# Fitting a nanobody to the surface of ThiS

The surface covered by the nanobody ran across the strands of a small sheet, over the neighboring loops and onto a short helix, mixing exposed hydrophobic side chains with charged ones. It belonged to the bacterial thiamine biosynthesis protein ThiS.

The target sequence was: MVKINGKDFDVSGKTIAEYLTEANYNLKYIAVERNGEIVTKGQYASTVLADGDTVNIVSFVGGG

The starting nanobody was: QVQLVESGGGLVQPGGSLRLSCAASGFSLSDYRVIVVGWFRQAPGQGLEAVAAIDGYGGSLYYADSVKGRFTISRDNSKNTLYLQMNSLRAEDTAVYYCAAVLADPYDPDDFDDYWGQGTLVTVSS

Backbone model:
């Protein structure tokens, strides 16, 4: 299980890029942190989610 | 080479004010490739939080509900510097504050990179 924004997901083995696409995020207006460290956009496709990972995805556009 | 350097952090009492600066080099904050520039924070033991953001034209895109009415994002193009004016500070504002920019690739407008500063610590305590 991977904890994403406080909820558990069965997404171990997926890349961050794959998860973000499936969850329909607008990639240019988010920031991603994995296990306390920022994951840059250039790293999304090469960062594989593993059991025990904690991921925070923050949006910085929209309604406000 | 893109670089963002934050400054202005420190210790301040509740109710106080502080102004953070983010000096950009290697690109202009008004460059057409700039999608977003903004401020993020990470409190001790907490996840990353978006604080405020503007687009490449200086239009406000975002303020977190927790900071609305207290924080103001702005920029000075002549100094190539982004600012965060923080008023009426509270203990929950204690965090490392990061400046970040999202830039489009000049050769592929659907390809984006983000760049981050090293952070500046703000401590709000009596």

Residues were numbered sequentially along each chain, without an antibody numbering scheme. All structures were models, so every effect on binding was a prediction rather than a measurement.

In the starting complex, target F60 lay against binder V36, F40, A50, A53 and Y62. The nanobody's framework hydrogen-bonded to target E33 and covered target A31 and I38. CDR1 met target K28 and Y29, while CDR3 reached target K28, T40 and K41. Each candidate was made from the baseline, the best design up to that point, and compared with it.

## The helix edge and the rim of CDR1

The first candidate swapped D to I at position 114 in CDR3. The aspartate had rested against target T40 and K41 and hydrogen-bonded to the K41 backbone. The swap was predicted to be severely damaging, and the nanobody could no longer be placed reliably on the target. Isoleucine's side chain offered neither a charge nor a hydrogen-bond acceptor, which probably suited this polar site poorly.

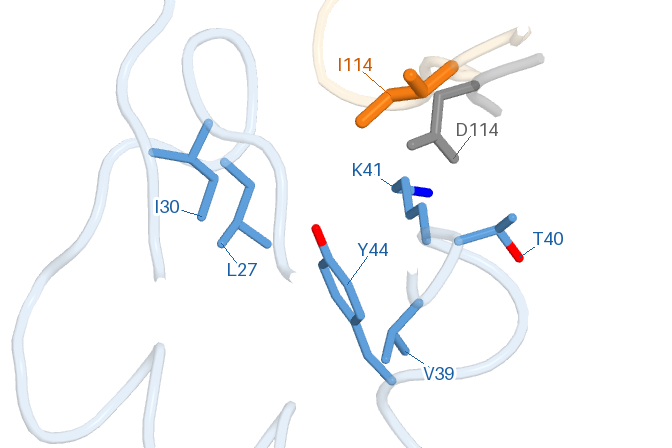
The D to I swap at position 114, with the old side chain in gray, the new one in orange and target residues, including T40 and K41, in blue. Dashes in these pictures mark polar contacts in a single prediction; a bond that most other predictions lack is treated as absent in the text.

A swap of D to S at position 31 altered a CDR1 residue that had no lasting contact with the target. It was computed to be favorable, and S31 entered the baseline. The serine made no regular contact either, but binder F112 gained packing against target L27 and K41, and binder D113 hydrogen-bonded to the K41 backbone. The benefit was presumably indirect, since nothing at position 31 itself explained it.

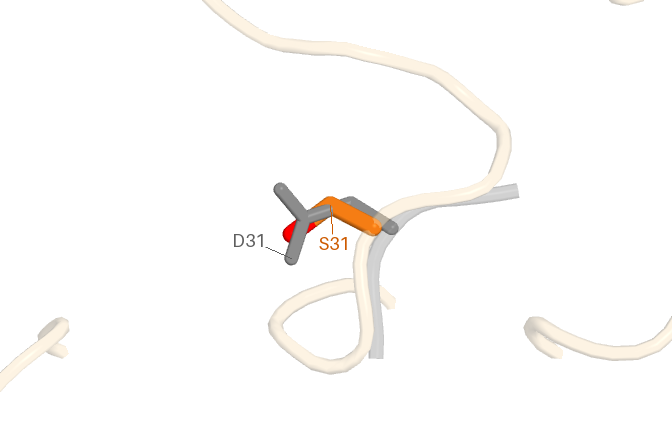
The D to S swap at position 31, with no target residue near enough to be drawn.

Another candidate swapped D to T at position 114, replacing the aspartate that met target T40 and K41 with a neutral polar residue. The result was computed to be strongly unfavorable. Threonine kept the packing and backbone hydrogen bond at K41, and binder D111 gained a salt bridge to that lysine. However, the T40 contact disappeared, as did those from binder V102 and D113 to K41. A hydrogen bond alone apparently could not replace aspartate's shape and charge.

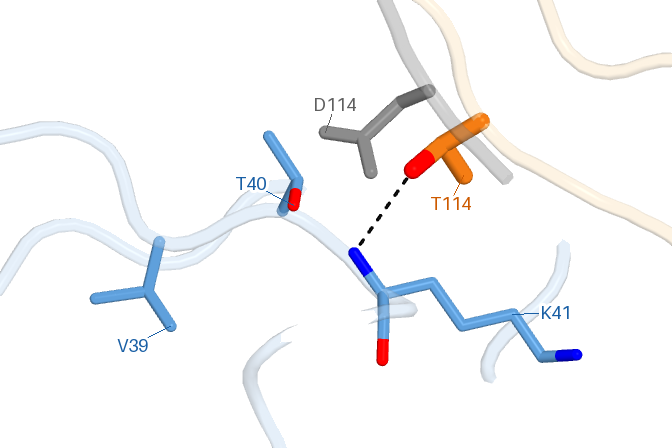
The D to T swap at position 114, beside target V39, T40 and K41.

The swap of D to S at position 114 put a smaller side chain where aspartate had touched target T40 and K41. This too was predicted to be highly damaging. Serine held no persistent contact, and binder V102 and D113 again let go of K41. The pattern suggested that the carboxylate helped to hold this whole stretch of CDR3 against the helix.

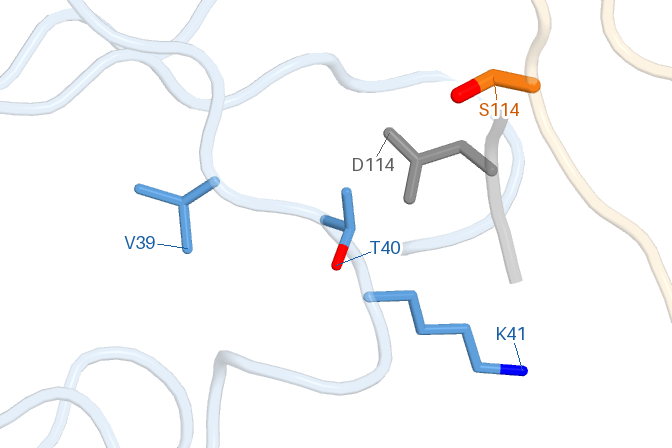
The D to S swap at position 114, with target V39, T40 and K41.

## Between target F60 and the lysines

One candidate combined V to F at position 36, L to F at position 61 and F to S at position 112. Binder V36 had touched target Y29 and F60, L61 had grazed target F60 through G62, and F112 had covered target L27, K28 and K41. The combination was computed to be unfavorable. F36 kept the same partners, F61 had no steady ones, and S112 only brushed the lysines, while binder D113 lost its hydrogen bonds to the target's K41 and G42 backbone. Crowding at position 36 or a loosened CDR3 could have been responsible.

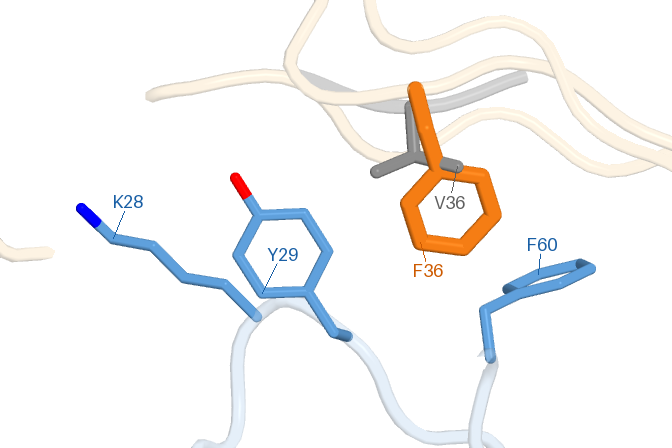
The V to F swap at position 36, near target K28, Y29 and F60.

In CDR3, a swap of V to Q at position 102 replaced a side chain that had leaned on target K41. It was predicted to be tolerated, with no clear gain, so valine stayed. Glutamine hydrogen-bonded to the backbone of target L27 and Y29 and lay against K28. Those bonds may only have repaid the cost of stripping water from the polar groups.

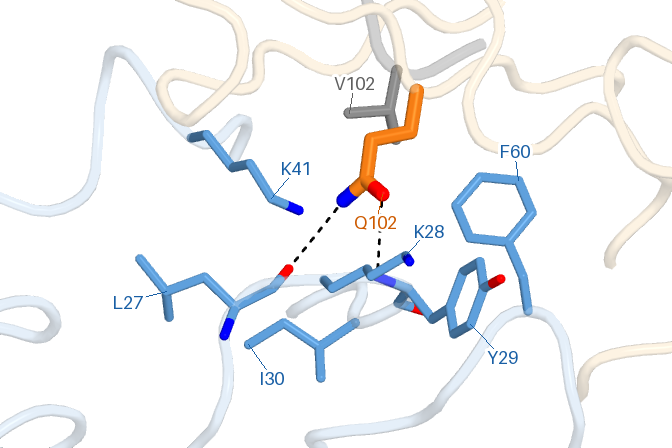
The V to Q swap at position 102, among target L27, K28, Y29 and K41.

The swap of Y to F at position 62 removed the hydroxyl from a CDR2 ring that had rested on target F60. Its computed effect was neutral, and the baseline stood. Phenylalanine touched both F60 and V61 of the target, suggesting that the hydroxyl had contributed little.

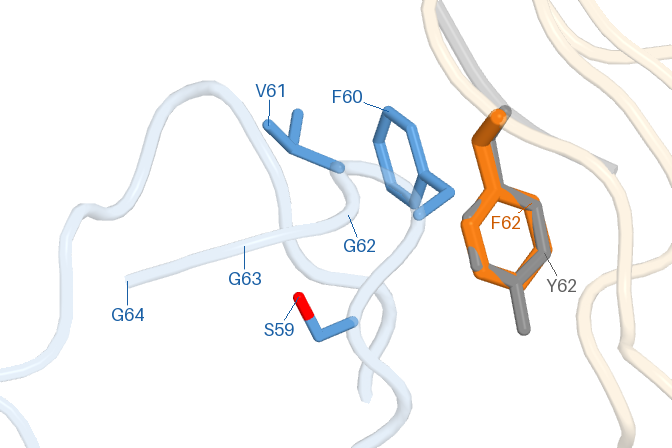
The Y to F swap at position 62, alongside target S59 through G64.

A swap of Y to L at position 62 exchanged that same ring beside target F60 for a branched aliphatic group. It was predicted to be tolerated but was not carried forward. Leucine reached target F60 and V61, and the backbone of binder L61 hydrogen-bonded to that of target G62. A hydrophobic side chain seemed sufficient here, whether aromatic or not.

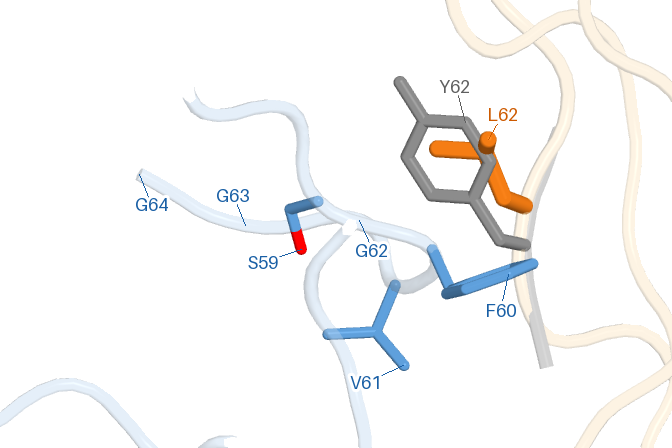
The Y to L swap at position 62, near target F60, V61 and G62.

The swap of L to F at position 61, where leucine had skimmed target F60 through G62, was then made alone. It was computed to make little difference, and leucine remained. F61 formed a backbone hydrogen bond with target G63, while binder A50 lost contact with target F60. This swap by itself was therefore unlikely to explain the earlier unfavorable combination.

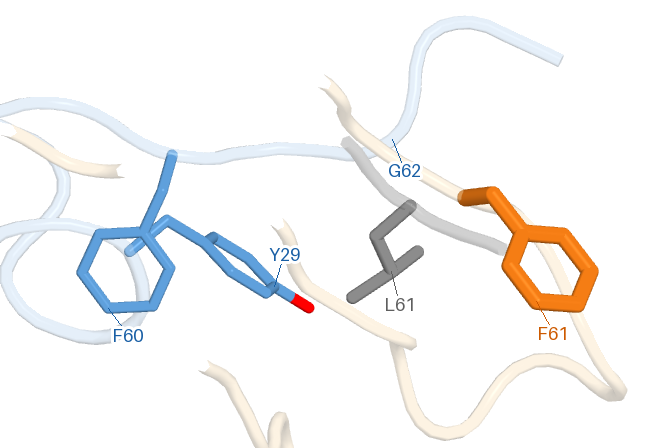
The L to F swap at position 61, with target Y29, F60 and G62.

Swapping F to R at position 112 introduced a positive charge where the ring had covered target L27, K28 and K41. The change was predicted to be tolerated and left the baseline in place. Arginine made only glancing contact with the lysines, while binder F40 and L48 gained packing against target S59 and I38, respectively. The ring appeared dispensable, although shifts elsewhere may have offset its loss.

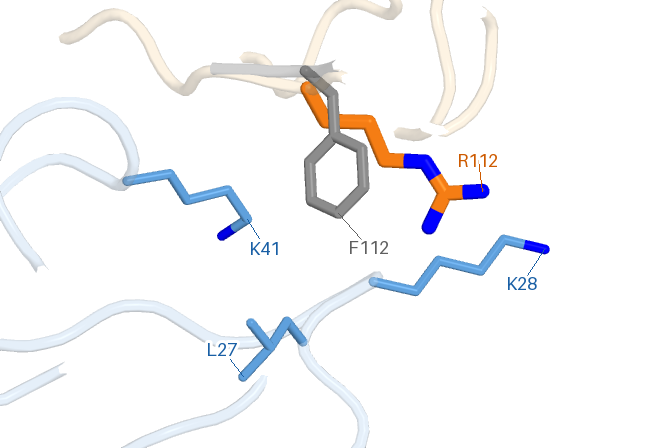
The F to R swap at position 112, facing target L27, K28 and K41.

Three swaps came together in the next candidate: L to I at position 61, V to T at position 102 and D to L at position 114. Binder L61 had brushed the target's F60 loop, V102 had touched target K41, and D114 had engaged target T40 and K41. The set was predicted to be damaging. I61 made no stable contact, T102 hydrogen-bonded to the target's K28 backbone, and L114 lay against target A31 and F60. The new hydrophobic packing probably failed to compensate for leaving the helix, though the effects could not be separated.

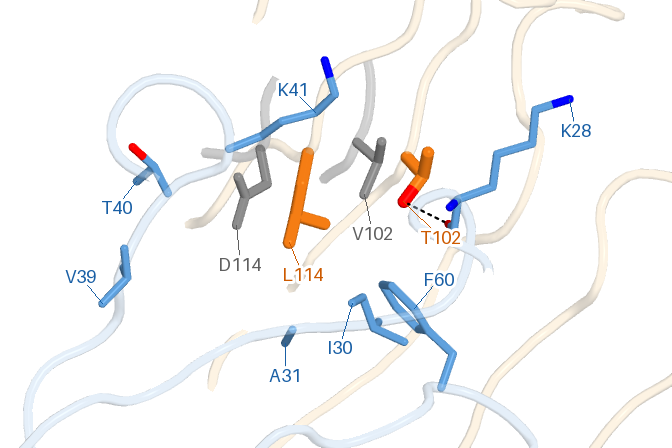
The swaps of D to L at position 114 and V to T at position 102, near target K28, A31, K41 and F60.

A related candidate carried L to Y at position 61, V to D at position 102 and D to V at position 114. These again replaced the light touch on the target's F60 loop and the contacts with its T40 and K41. The outcome was computed to be strongly unfavorable. Y61 found no regular partner, while D102 and V114 both settled against target F60. Removing a carboxylate from beside a lysine and placing one against a nonpolar ring were both plausible costs.

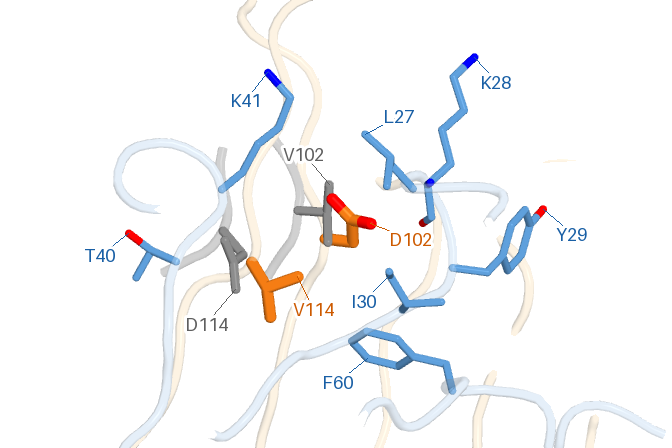
The swaps of V to D at position 102 and D to V at position 114, with target T40, K41 and F60.

The swap of F to I at position 112 replaced the ring lying over target L27, K28 and K41. Predicted to be tolerated, it did not displace the baseline. Isoleucine retained the same partners, probably because an aliphatic group could pack against leucine and the hydrocarbon stems of the lysines about as well as a ring.

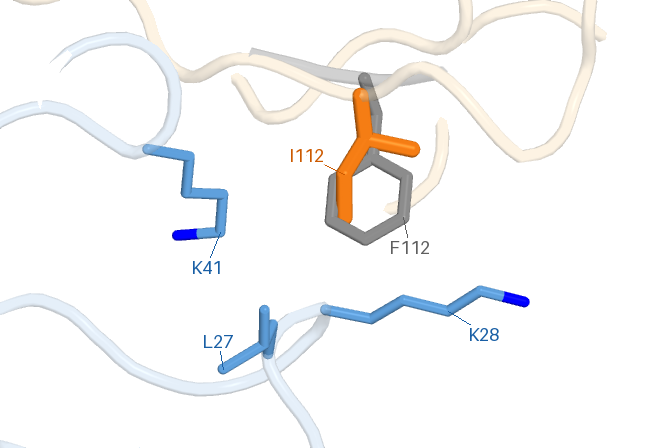
The F to I swap at position 112, beside target L27, K28 and K41.

## The F60 pocket and its surroundings

In CDR1, a swap of V to I at position 36 added one carbon to a side chain touching target Y29 and F60. It was predicted to be advantageous, and I36 joined S31 in the baseline. Isoleucine kept both aromatic partners, and binder A100 now also met F60. The small extension probably filled space around the ring while preserving valine's branched shape.

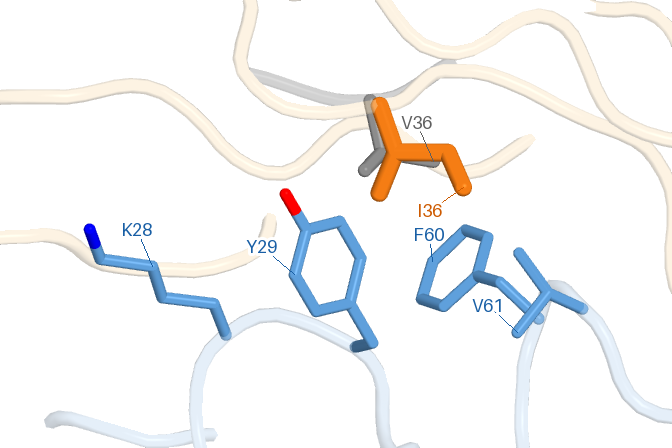
The V to I swap at position 36, near target Y29 and F60.

The following candidate joined V to M at position 37, G to D at position 58 and F to V at position 112. Of the old residues, only F112 had made steady contacts, with target L27, K28 and K41. Together the swaps were computed to be favorable, and all three were carried forward. M37 grazed target F60, D58 had no consistent partner, and V112 kept both lysines. Target K28 gained packing from binder V102 and a salt bridge from binder D110, although binder D113 lost its bond to target K41. A smaller residue at position 112 may have let CDR3 settle around K28, but no single swap could be credited.

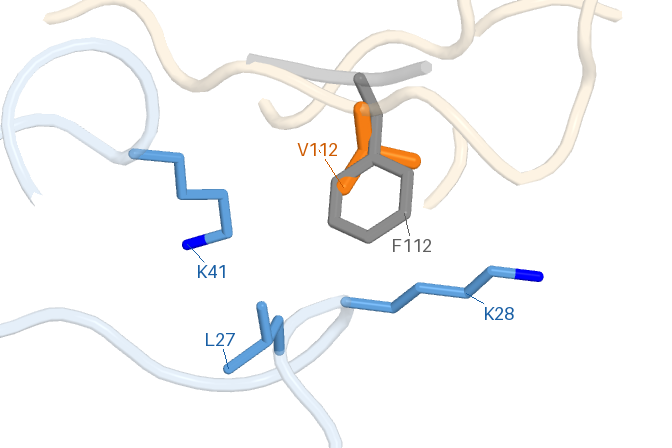
The F to V swap at position 112, with target L27, K28 and K41.

A swap of S to R at position 60 changed a CDR2 residue with no sustained target contact. The predicted effect was neutral, so serine was retained. Arginine also found no partner and probably remained in solvent.

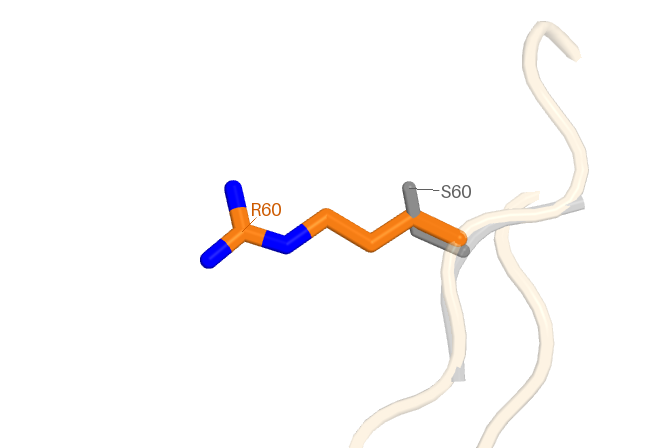
The S to R swap at position 60, with no target residue within drawing distance.

Another candidate combined I to S at position 36, A to I at position 53 and A to L at position 100. All three old residues had touched target F60, and I36 had also met target Y29. This combination was predicted to be damaging. I53 and L100 still reached F60, but S36 only skimmed target K28 and F60. Binder I35 lost Y29, and binder A50 lost F60. The pocket may have been distorted by thinning one wall while thickening the others.

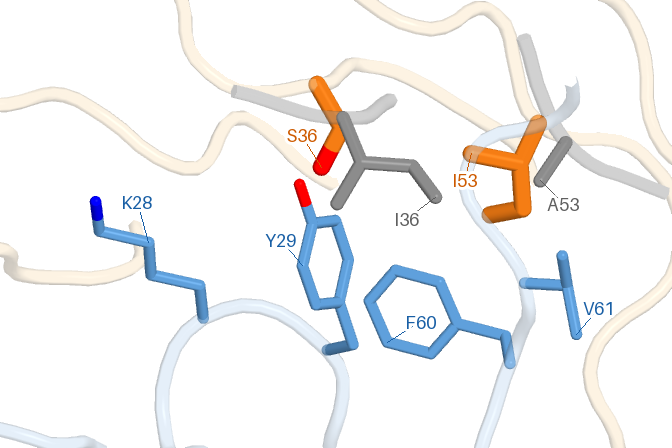
The swaps of I to S at position 36 and A to I at position 53, around target Y29, F60 and V61.

## CDR3 and the target helix

The swaps G to M at position 38, Y to F at position 62 and D to K at position 114 were made together. Binder G38 had lightly touched target F60, and Y62 had rested on target V61. In this baseline, D114 had a salt bridge to target K41 as well as its earlier contacts. The candidate was computed to be highly unfavorable, and no dependable arrangement of the complex emerged. Repulsion between binder K114 and target K41 was a likely cause, although M38 could also have crowded F60.

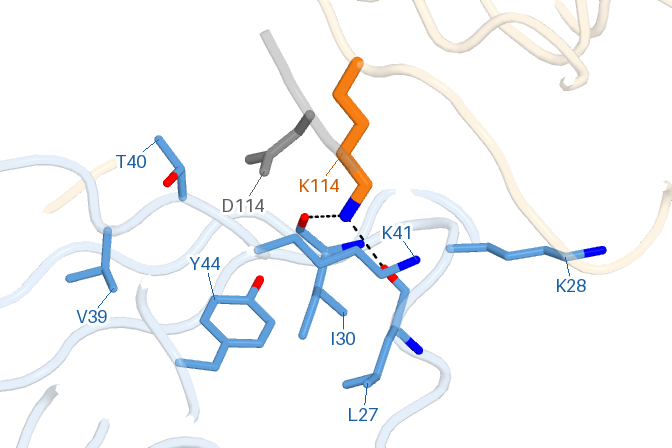
The D to K swap at position 114, near target V39, T40, K41 and Y44.

Aromatic side chains entered through M to W at position 37, D to W at position 113 and D to Y at position 114. Binder M37 had brushed target F60, D113 had hydrogen-bonded to the target's G42 backbone, and D114 had held target T40 and K41. These swaps were predicted to be severely damaging. The modeled complex was too uncertain for contacts to be assigned. Replacing both carboxylates with bulky rings plausibly disrupted the fit to the helix, with W37 a possible further burden.

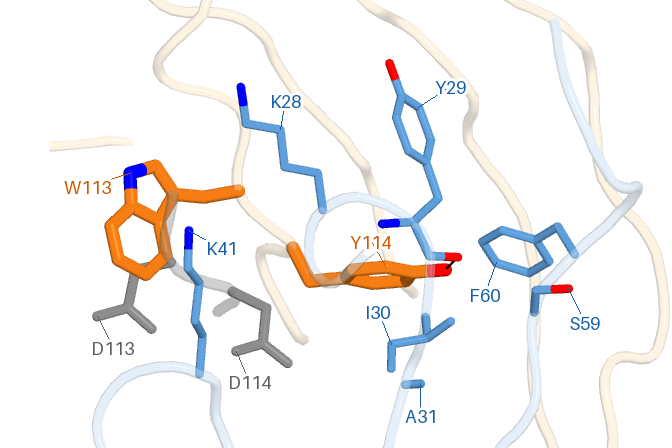
The swaps of D to Y at position 114 and D to W at position 113, among target K28, Y29, K41 and F60.

## The whole interface

The best design carried D to S at position 31, V to I at position 36, V to M at position 37, G to D at position 58 and F to V at position 112. It was computed to be far more favorable than the starting nanobody, and its interface was modeled with confidence.

Its sequence was: QVQLVESGGGLVQPGGSLRLSCAASGFSLSSYRVIIMGWFRQAPGQGLEAVAAIDGYDGSLYYADSVKGRFTISRDNSKNTLYLQMNSLRAEDTAVYYCAAVLADPYDPDDVDDYWGQGTLVTVSS

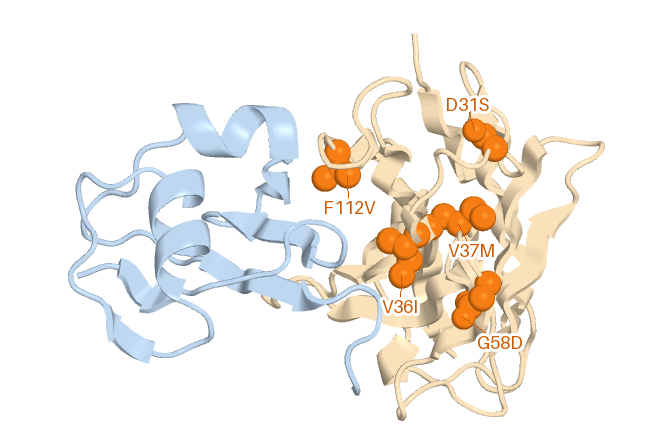
The whole final complex, with the target in pale blue, the binder in pale orange and the side chains that differed from the start as orange spheres.

Above all, the predictions favored aspartate at binder position 114, where it packed against target T40 and engaged both the backbone and the charge of target K41. Nearby, binder D113 bonded to the target's G42 backbone and binder D110 paired with target K28, while binder V102 and V112 lay along the two lysines.

Around target F60, the models favored a hydrophobic pocket built from binder I36 and F40 and the small alanines at positions 50, 53 and 100. Binder I35 covered target K28 and Y29, Q42 and L48 hydrogen-bonded to target E33, and W116 covered target A31 and I38, though none of these four was varied. Binder positions 60, 61, 62, 102 and 112 each accepted single swaps with little predicted change.

The predictions argued against every replacement tried for D114, and against the combinations that put a bulky ring or a small polar residue at position 36. They favored a binder that brought acidic side chains to the target's lysines and helix backbone and enclosed its F60 in nonpolar groups without crowding it.